# Replacements in a minibinder against a Kaistia soli tail assembly chaperone

The surface covered by the binder was a mostly helical patch, with a few loop residues, on the phage tail assembly chaperone protein (TAC) from Kaistia soli. The sequence used may represent a single domain of that protein.

Target sequence: MELSNLRVNLVNIEQGAWVNKIPGLGDMALKVRGFGNADYERVSSELVAALPLAARGDEKESNRIATTLLVETVLLDWSGLTADAKPVPFSKEKAFELLSDPAYRDLANGVSWAAQRVARIFDDSIEADAKN

Starting minibinder, 70 residues: DNRNYLFIYREEDDVYILIVAKEGGEKRIFIRRYPARDVFQIQTLIDLFGRDVKEDLTKEEFLEKIRRLA

Computed backbone of the complex, before any changes:
Amino acid sequence: MELSNLRVNLVNIEQGAWVNKIPGLGDMALKVRGFGNADYERVSSELVAALPLAARGDEKESNRIATTLLVETVLLDWSGLTADAKPVPFSKEKAFELLSDPAYRDLANGVSWAAQRVARIFDDSIEADAKN
Amino acid sequence: DNRNYLFIYREEDDVYILIVAKEGGEKRIFIRRYPARDVFQIQTLIDLFGRDVKEDLTKEEFLEKIRRLA
């Protein structure tokens, strides 16, 4: 294991970066902060603390909390999303609508995947991924 | 002690998650299985319930955890 491969990009985690080549999302790119950013840590702690014991592990409640976390603290922007061949602009309202809908689970999985990956992207990683 | 314990066992195609949630002397136990491609579902549980204790287990260790809770 090379030592540099153990590093994470703290700027990307806190500030966000664009991620492309996301499984299930084709040519879409997502701008995301990493899991473990300060807002994510704070909001997730507050939401879990407010969750009754009987509701912990309930999948519907967990998904509602996770959608809130992704929209409020992780997902910043998207590109390459269209409806009827017209661009769908990013907004937090539209993000919440789509991420709350099980029919669009590929988008929710893609946001989560990107948030895991963004911590490992350094300076020219997006351009490097495009050439590969 | 108000703590969440998350135990996870991963296979090539499936991920198994055991959550033990403790609060005020009460305990709740949840077992979930997801296809490994369901990153949203898996990451959600890890982030929400793996903050206090999270252990990646072998199959045998995971089954033993379940047996001890029964």
């Amino acid at each position: 294991m090379e030592l540099s491969n153990l590093r994470v990009n703290l700027v990307n985690i806190e500030q966000g970066a664009w991620v492309n080549k996301i499984p299930g999302l084709g040519d879409m790119a997502l701008k995301v902060r990493g899991f473990g950013n300060a807002d994510y840590e704070r909001v997730s702690s507050e939401l879990v603390a407010a969750l009754p014991l009987a509701a912990r592990g309930d999948e519907k409640e967990s998904n509602r909390i996770a959608t809130t976390l992704l929209v409020e603290t992780v997902l910043l922007d998207w590109s390459g999303l269209t409806a009827d061949a017209k661009p769908v602009p990013f907004s937090k309202e539209k993000a919440f609508e789509l991420l709350s809908d099980p029919a669009y689970r590929d988008l929710a999985n893609g946001v989560s995947w990107a948030a895991q990956r963004v911590a490992r992207i350094f300076d020219d990683s997006i351009e490097a991924d495009a050439k590969n | 002690d108000n703590r969440n314990y998350l135990f996870i066992y991963r296979e090539e195609d499936d991920v198994y998650i055991l959550i033990v949630a403790k609060e005020g002397g009460e305990k709740r136990i949840f077992i979930r299985r997801y296809p490994a491609r369901d990153v949203f579902q898996i990451q959600t549980l890890i982030d929400l319930f793996g903050r206090d204790v999270k252990e990646d287990l072998t199959k045998e260790e995971f089954l033993e955890k379940i047996r001890r809770l029964a």

None of these binders was made or tested, and all structures and binding outcomes were computed. Each design carried replacements in the best binder up to that point, called the template, and was compared with it.

1. Under Lys27Tyr/Arg37Lys/Leu48Val, the predicted interface became neither clearly stronger nor weaker. The replacements lay in the binder's third strand, a loop and the first helix, respectively. Neither this design nor the starting one could be placed reliably on the target, so there were no contacts to compare. The starting design remained the template.

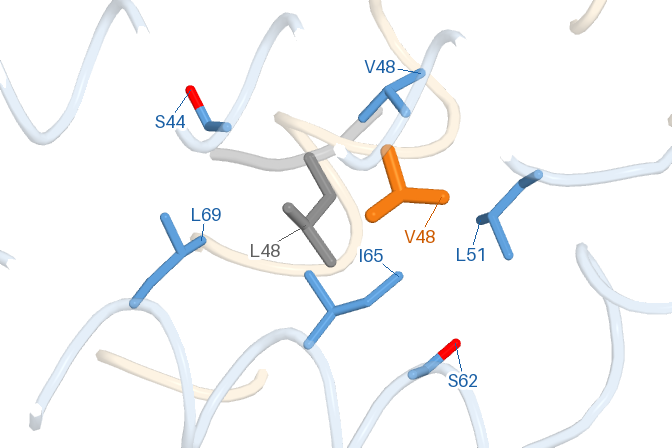
Leu48Val near target Val48, Ser62 and Ile65, with the old side chain gray, the new one orange and target residues blue. Only one of the repeated predictions is pictured each time, with dashes for its possible hydrogen bonds; the description keeps to bonds found in a majority of the models.

2. Per the model, binding after Arg28Met/Phe49Arg moved downward. The third strand lost a positive charge, and the first helix gained one in place of an aromatic ring. With no dependable pose before or after, contacts could not explain the decline.

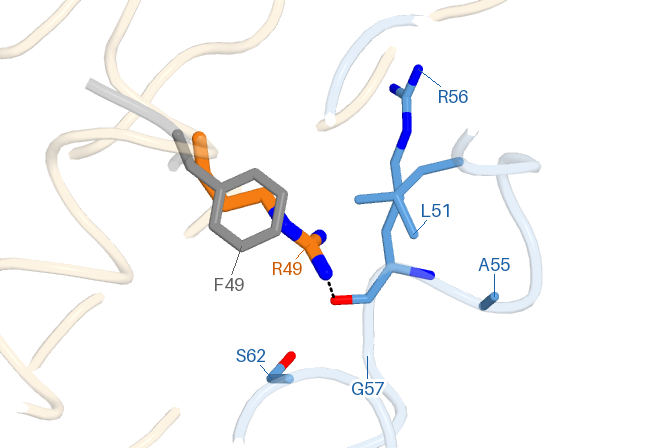
Phe49Arg near target Leu51, Arg56 and Gly57.

3. Arg37Asn/Val39Ile enhanced predicted binding, and the binder now took up a well-defined position. Ile39, in the first helix, lay against target Ser112 and Trp113, and its backbone hydrogen-bonded to target Asn109. Asn37, in the preceding loop, only grazed that asparagine. The larger hydrophobic side chain may have reached the tryptophan better, although removing the arginine could also have helped. This design became the template.

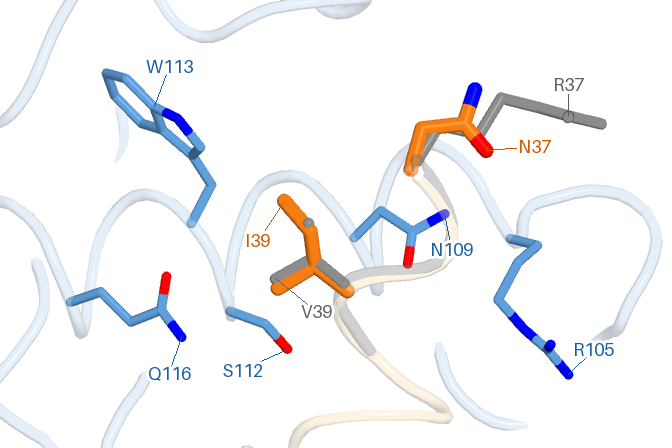
Arg37Asn/Val39Ile near target Arg105, Asn109 and Trp113.

4. Under Glu23Asn/Phe40Tyr, the modelled interface became far weaker, and the pose was no longer reliable. Glu23, in the second strand, had touched target Leu53 and formed a salt bridge with target Arg56. Phe40, in the first helix, had nestled among target Ala66, Leu70, Arg105, Ala108 and Asn109. An added hydroxyl may have suited that largely nonpolar pocket poorly, but its effect was not isolated.

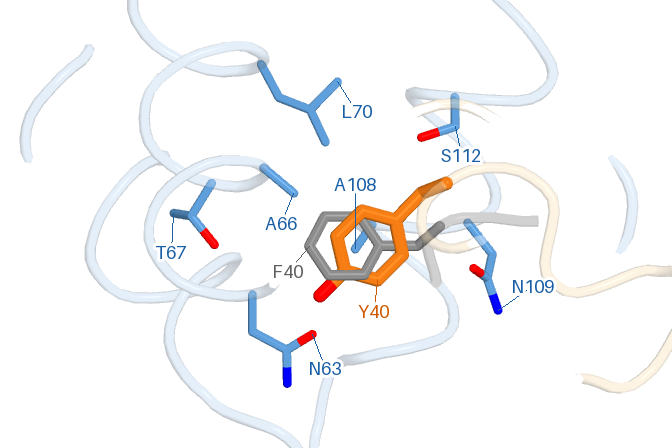
Phe40Tyr near target Ala66, Leu70 and Ala108.

5. Computed binding after Glu23Trp/Ile39Met moved sharply downward, leaving the binder's placement uncertain. Tryptophan could not keep the salt bridge to target Arg56, and flexible methionine may have fitted target Ser112 and Trp113 less snugly than branched isoleucine.

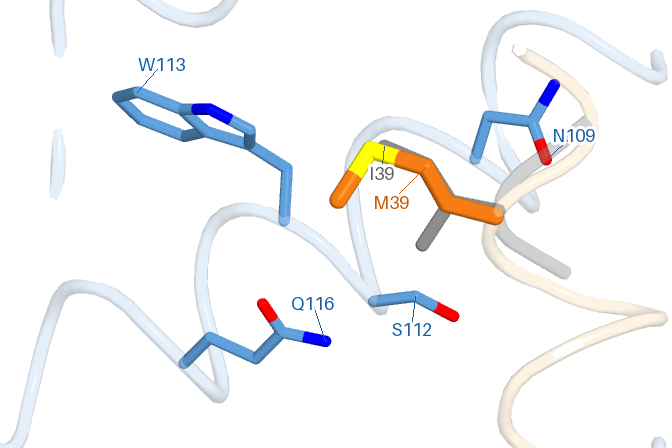
Ile39Met near target Ser112 and Trp113.

6. Glu23Tyr/Asp38Asn greatly diminished predicted binding, and no trustworthy pose emerged. Both acids had formed salt bridges, Glu23 with target Arg56 and the loop residue Asp38 with target Arg105. Losing them together was a plausible cause, as was the bulk of the tyrosine.

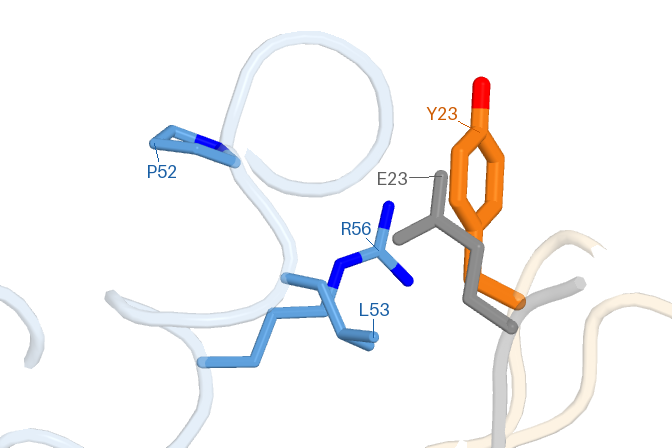
Glu23Tyr near target Pro52, Leu53 and Arg56.

7. Under Arg28Tyr/Ile39Glu, the predicted interface became much weaker and lost its definition. Arg28 had rested on target Leu53, and Ile39 on target Ser112 and Trp113. A carboxylate was probably a poor substitute for hydrocarbon against the tryptophan, though the rigid ring at position 28 may have contributed.

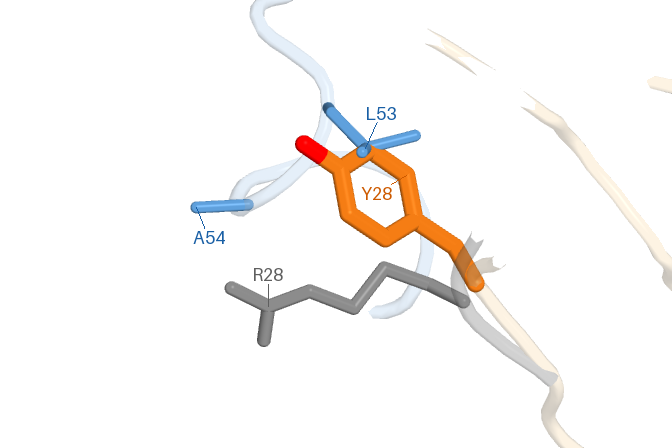
Arg28Tyr, laid onto the template's pose, near target Leu53 and Ala54.

8. Per the model, binding after Phe30Tyr/Arg32Phe fell steeply, with no settled pose. In the template's third strand, Phe30 had covered target Arg56 and Gly57, while Arg32 had hydrogen-bonded to the backbone of that glycine. A phenylalanine side chain could not supply such a bond, and the new hydroxyl at position 30 may have lacked room or a partner.

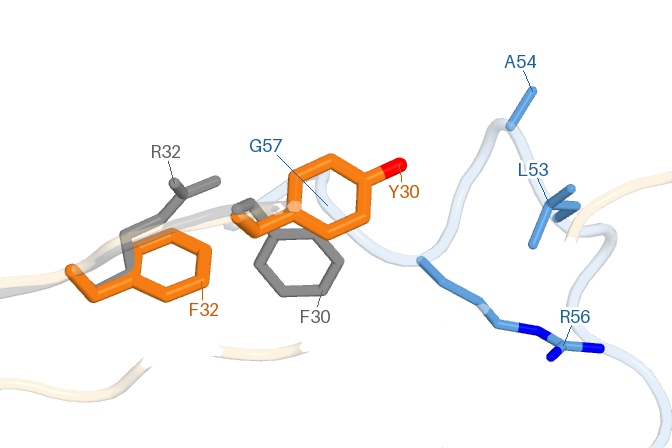
Phe30Tyr/Arg32Phe, laid onto the template's pose, near target Arg56 and Gly57.

9. Phe30Trp/Phe40Gln/Arg51Ile severely diminished computed binding, and the binder could not be positioned with confidence. The loop residue Arg51 had made a salt bridge with target Glu41 and a hydrogen bond with target Ser44, neither possible for an isoleucine side chain. The design also enlarged the ring beside target Arg56 and put a polar amide in place of the pocket-filling Phe40. Any of these could have been costly.

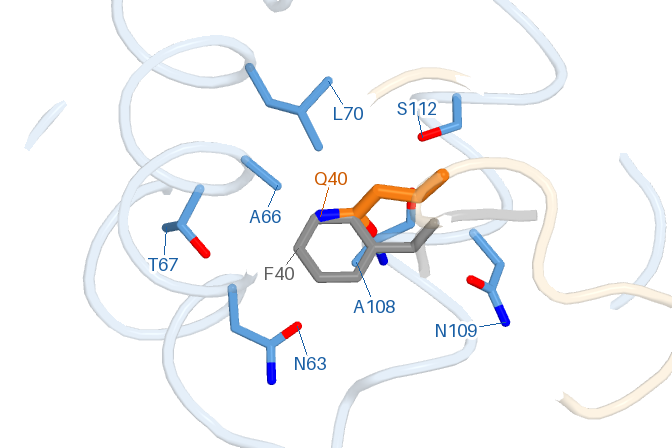
Phe40Gln near target Ala66, Leu70 and Asn109.

10. Under Lys27Val/Phe40Ser, the modelled interface became weaker and its geometry uncertain. Lys27 had only brushed target Leu53, whereas Phe40 had been well surrounded. The likelier cause was therefore that small, polar serine could not fill the space between target Ala66, Leu70 and Ala108.

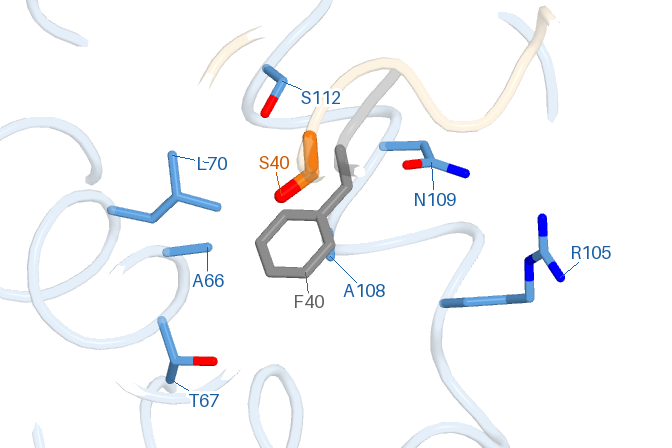
Phe40Ser near target Leu70, Arg105 and Ala108.

11. Predicted binding after Ile39Tyr/Asp47Gly moved sharply upward. Tyr39 kept the backbone hydrogen bond to target Asn109 and lay against both that residue and target Trp113. Further along the helix, Asp47 had touched and hydrogen-bonded to target Tyr40, whereas Gly47 made a backbone hydrogen bond to target Ser44. Aromatic packing, a closer approach of the helix, or both may have produced the gain. This design became the template.

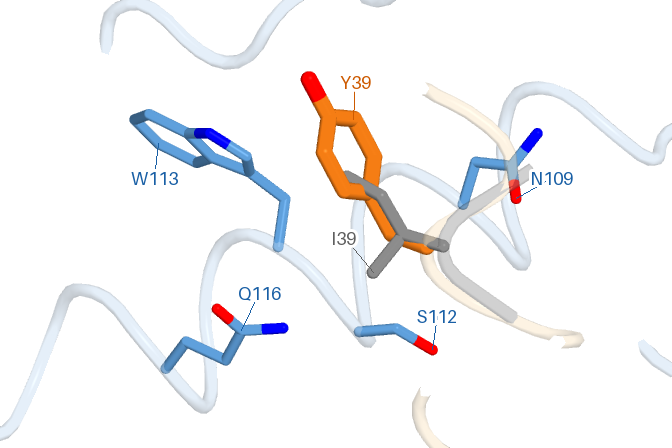
Ile39Tyr near target Asn109 and Trp113.

12. Glu23Arg/Arg28Leu/Gln43His enhanced modelled binding. Arg23 stayed against target Leu53 and hydrogen-bonded to the backbone of target Leu51, although it placed a like charge beside target Arg56, the former salt-bridge partner. Leu28 kept contact with target Leu53 and Ala54 and also reached target Arg56. His43, in the first helix, retained target Phe35 and added target Ser112 and Gln116. Elsewhere, binder Asn2 gained a hydrogen bond to target Arg56, and binder Asp38 lost its salt bridge. Broader packing and new hydrogen bonds apparently outweighed the lost charge pairs, and all three replacements entered the template.

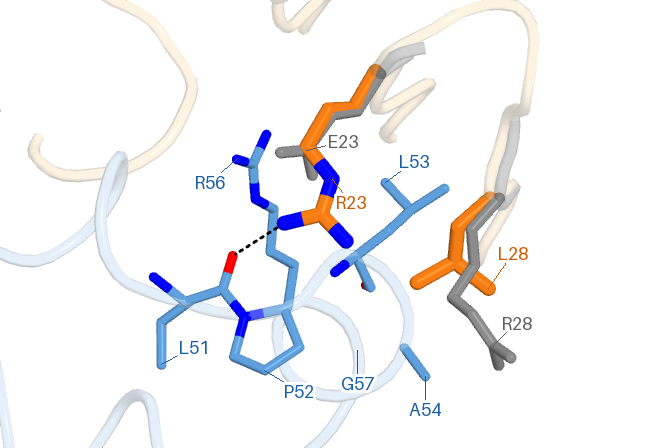
Glu23Arg/Arg28Leu near target Leu51, Leu53 and Arg56.

13. Under Leu28Ala/Leu48Ile, the predicted interface became far weaker. Ala28 still reached target Leu53 but not target Ala54 or Arg56, and binder Asn2 lost its bond to that arginine. Ile48 met target Val48, Ser62 and Ile65, as leucine had, which pointed to the shortened side chain at position 28 as the main cost. New hydrogen bonds from binder Gln41 to target Glu59 and from the binder's Gly47 backbone to target Ser44 did not compensate.

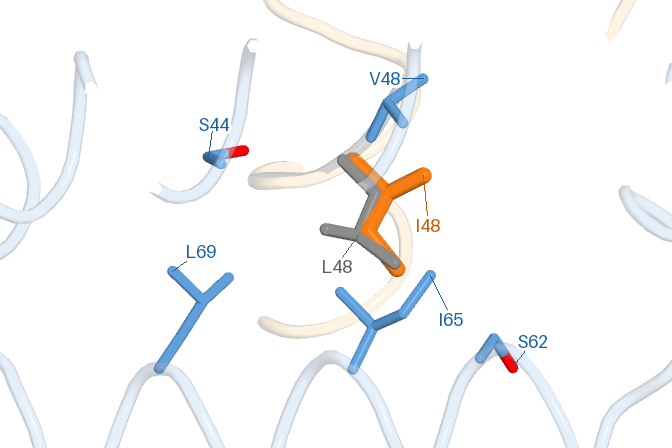
Leu48Ile near target Val48, Ser62 and Ile65.

14. Per the model, binding after His43Gln/Leu48Ile moved neither clearly up nor down. Gln43 stayed on target Phe35 and hydrogen-bonded to target Gln116 but left target Ser112, while Ile48 lost target Ile65. Binder Phe49 gained contact with target Gly57, binder Asn2 and Asn4 lost their bonds to target Arg56, and binder Leu28 slipped off target Ala54. The tolerance of Ile48 here further implicated Ala28 in the previous design. The template was unchanged.

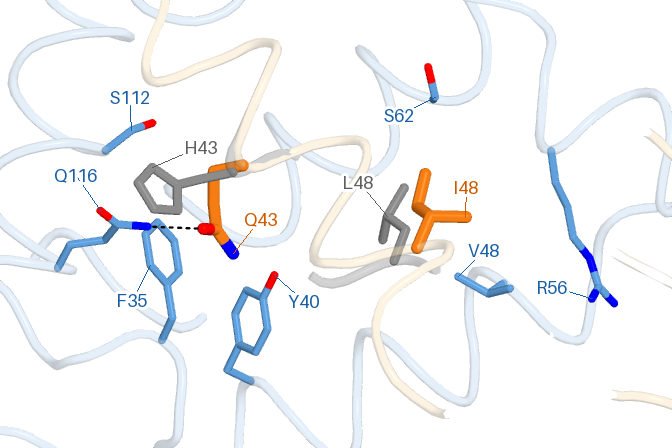
His43Gln/Leu48Ile near target Phe35, Val48, Ser62 and Gln116.

15. Tyr39Ile/Arg51Lys diminished computed binding. Lys51 preserved the salt bridge to target Glu41 and the hydrogen bond to target Ser44. Ile39 touched target Ser112 and Trp113 but lost both the packing and the backbone bond with target Asn109, and binder His43 parted from target Ser112. The missing tyrosine seemed the more probable cause.

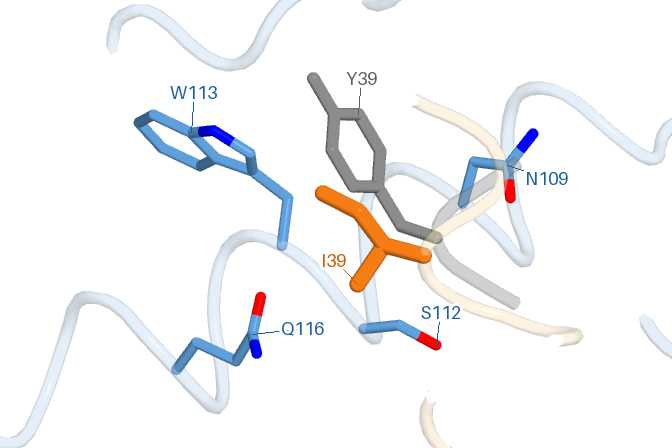
Tyr39Ile near target Asn109, Ser112 and Trp113.

16. Under Arg23Tyr/Phe49Arg, the modelled interface became much weaker, with no credible pose remaining. Arg23 had bonded to the backbone of target Leu51, and Phe49 had leaned on target Arg56. Exchanging that ring for a positive charge may have turned attraction into repulsion, consistent with design 2, but Tyr23 had also appeared in a steep decline in design 6.

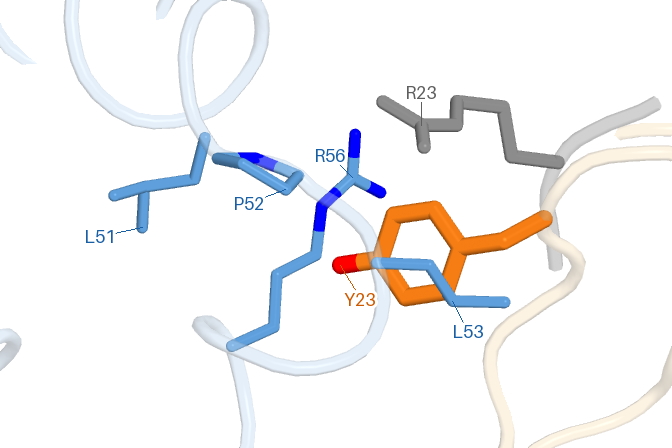
Arg23Tyr, laid onto the template's pose, near target Leu51, Leu53 and Arg56.

17. Predicted binding after Ile19Leu/Tyr39Ile moved downward. Ile19, in the second strand, had made no consistent contact, and Leu19 only skimmed target Arg56. Ile39 kept the backbone bond and target Trp113, but lay against target Ser112 instead of target Asn109. Binder Phe30 and Tyr34 gained packing with target Glu59, and binder Asp38 regained its salt bridge. However, binder Leu28, Phe30 and Arg32 lost their respective contacts with target Ala54, Arg56 and Gly57. Together with design 15, this suggested a preference for tyrosine at position 39.

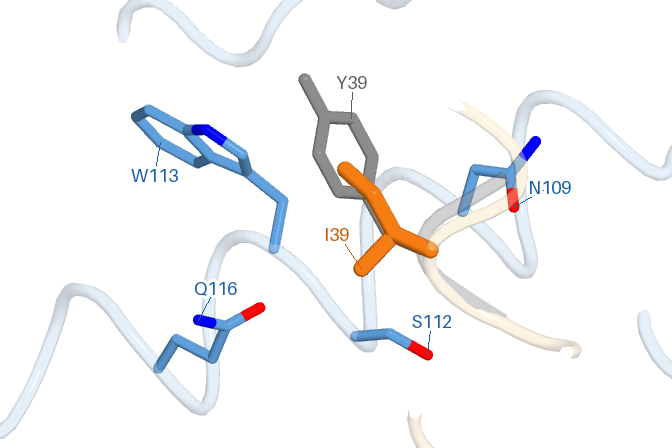
Tyr39Ile near target Asn109, Trp113 and Gln116.

18. Asn2Tyr/Arg23Phe diminished modelled binding. In the first strand, Tyr2 found no lasting contact where asparagine had hydrogen-bonded to target Arg56. Phe23 lay against target Leu53 and Arg56 but lacked the bond to the backbone of target Leu51. Binder Asn4 and Phe30 also let go of target Arg56, and binder Leu28 of target Ala54. The new aromatic contact and a restored salt bridge from binder Asp38 apparently did not offset these losses.

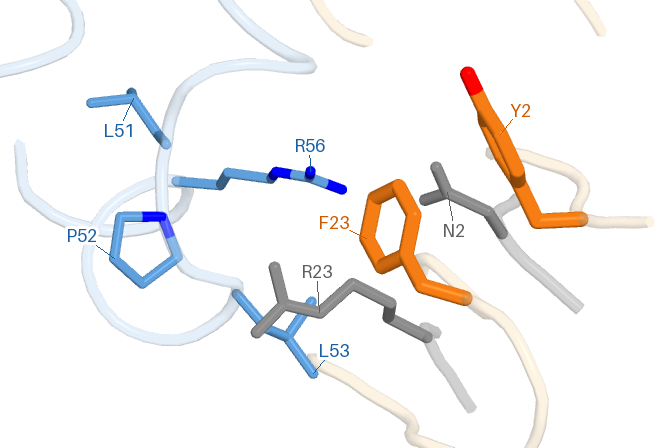
Asn2Tyr/Arg23Phe near target Leu51, Leu53 and Arg56.

19. Under Leu48Arg/Phe49Ser/Arg51Leu, the predicted interface became far weaker, and the pose was unresolved. A charge replaced the leucine that had faced target Val48 and Ile65, the ring against target Arg56 disappeared, and position 51 could no longer pair with target Glu41. Each replacement plausibly mismatched its surroundings, but their shares could not be separated.

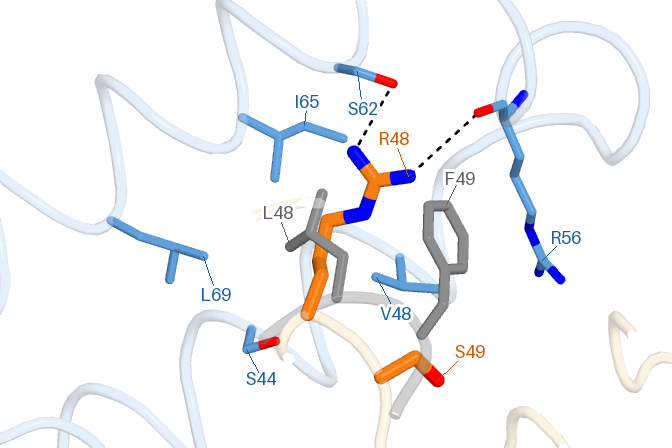
Leu48Arg/Phe49Ser near target Val48, Arg56 and Ile65.

The best binder overall was design 12, which had a confidently modelled interface and far better predicted binding than the start. It differed from the starting design by Glu23Arg/Arg28Leu/Arg37Asn/Val39Tyr/Gln43His/Asp47Gly.

Final sequence: DNRNYLFIYREEDDVYILIVAKRGGEKLIFIRRYPANDYFQIHTLIGLFGRDVKEDLTKEEFLEKIRRLA

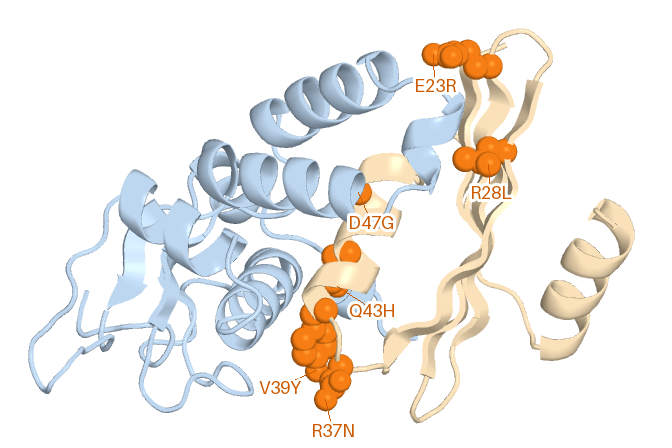
The final complex, with the target pale blue, the binder pale orange and side chains differing from the start as orange spheres.

The predictions favored a binder whose first helix presented aromatic and hydrophobic side chains to the target's helices: phenylalanine at 40 for the pocket around target Ala66, Leu70 and Ala108, tyrosine at 39 against target Asn109 and Trp113, and leucine or possibly isoleucine at 48 against target Val48. Histidine or glutamine appeared acceptable at 43, and glycine at 47 accompanied the largest gain. Just beyond the helix, position 51 seemed to need a positive charge for target Glu41.

Around target Leu53, Arg56 and Gly57, the predictions favored packing from binder Leu28, Phe30 and Phe49, with hydrogen bonds from binder Asn2 and Asn4 to the arginine and from binder Arg23 and Arg32 to the target backbone. They disfavored designs with a small or more polar residue at 40, an acid at 39, an aromatic ring at 23, alanine at 28, or arginine at 48 or 49. Because replacements always came in groups, each of these single-position preferences remained an inference.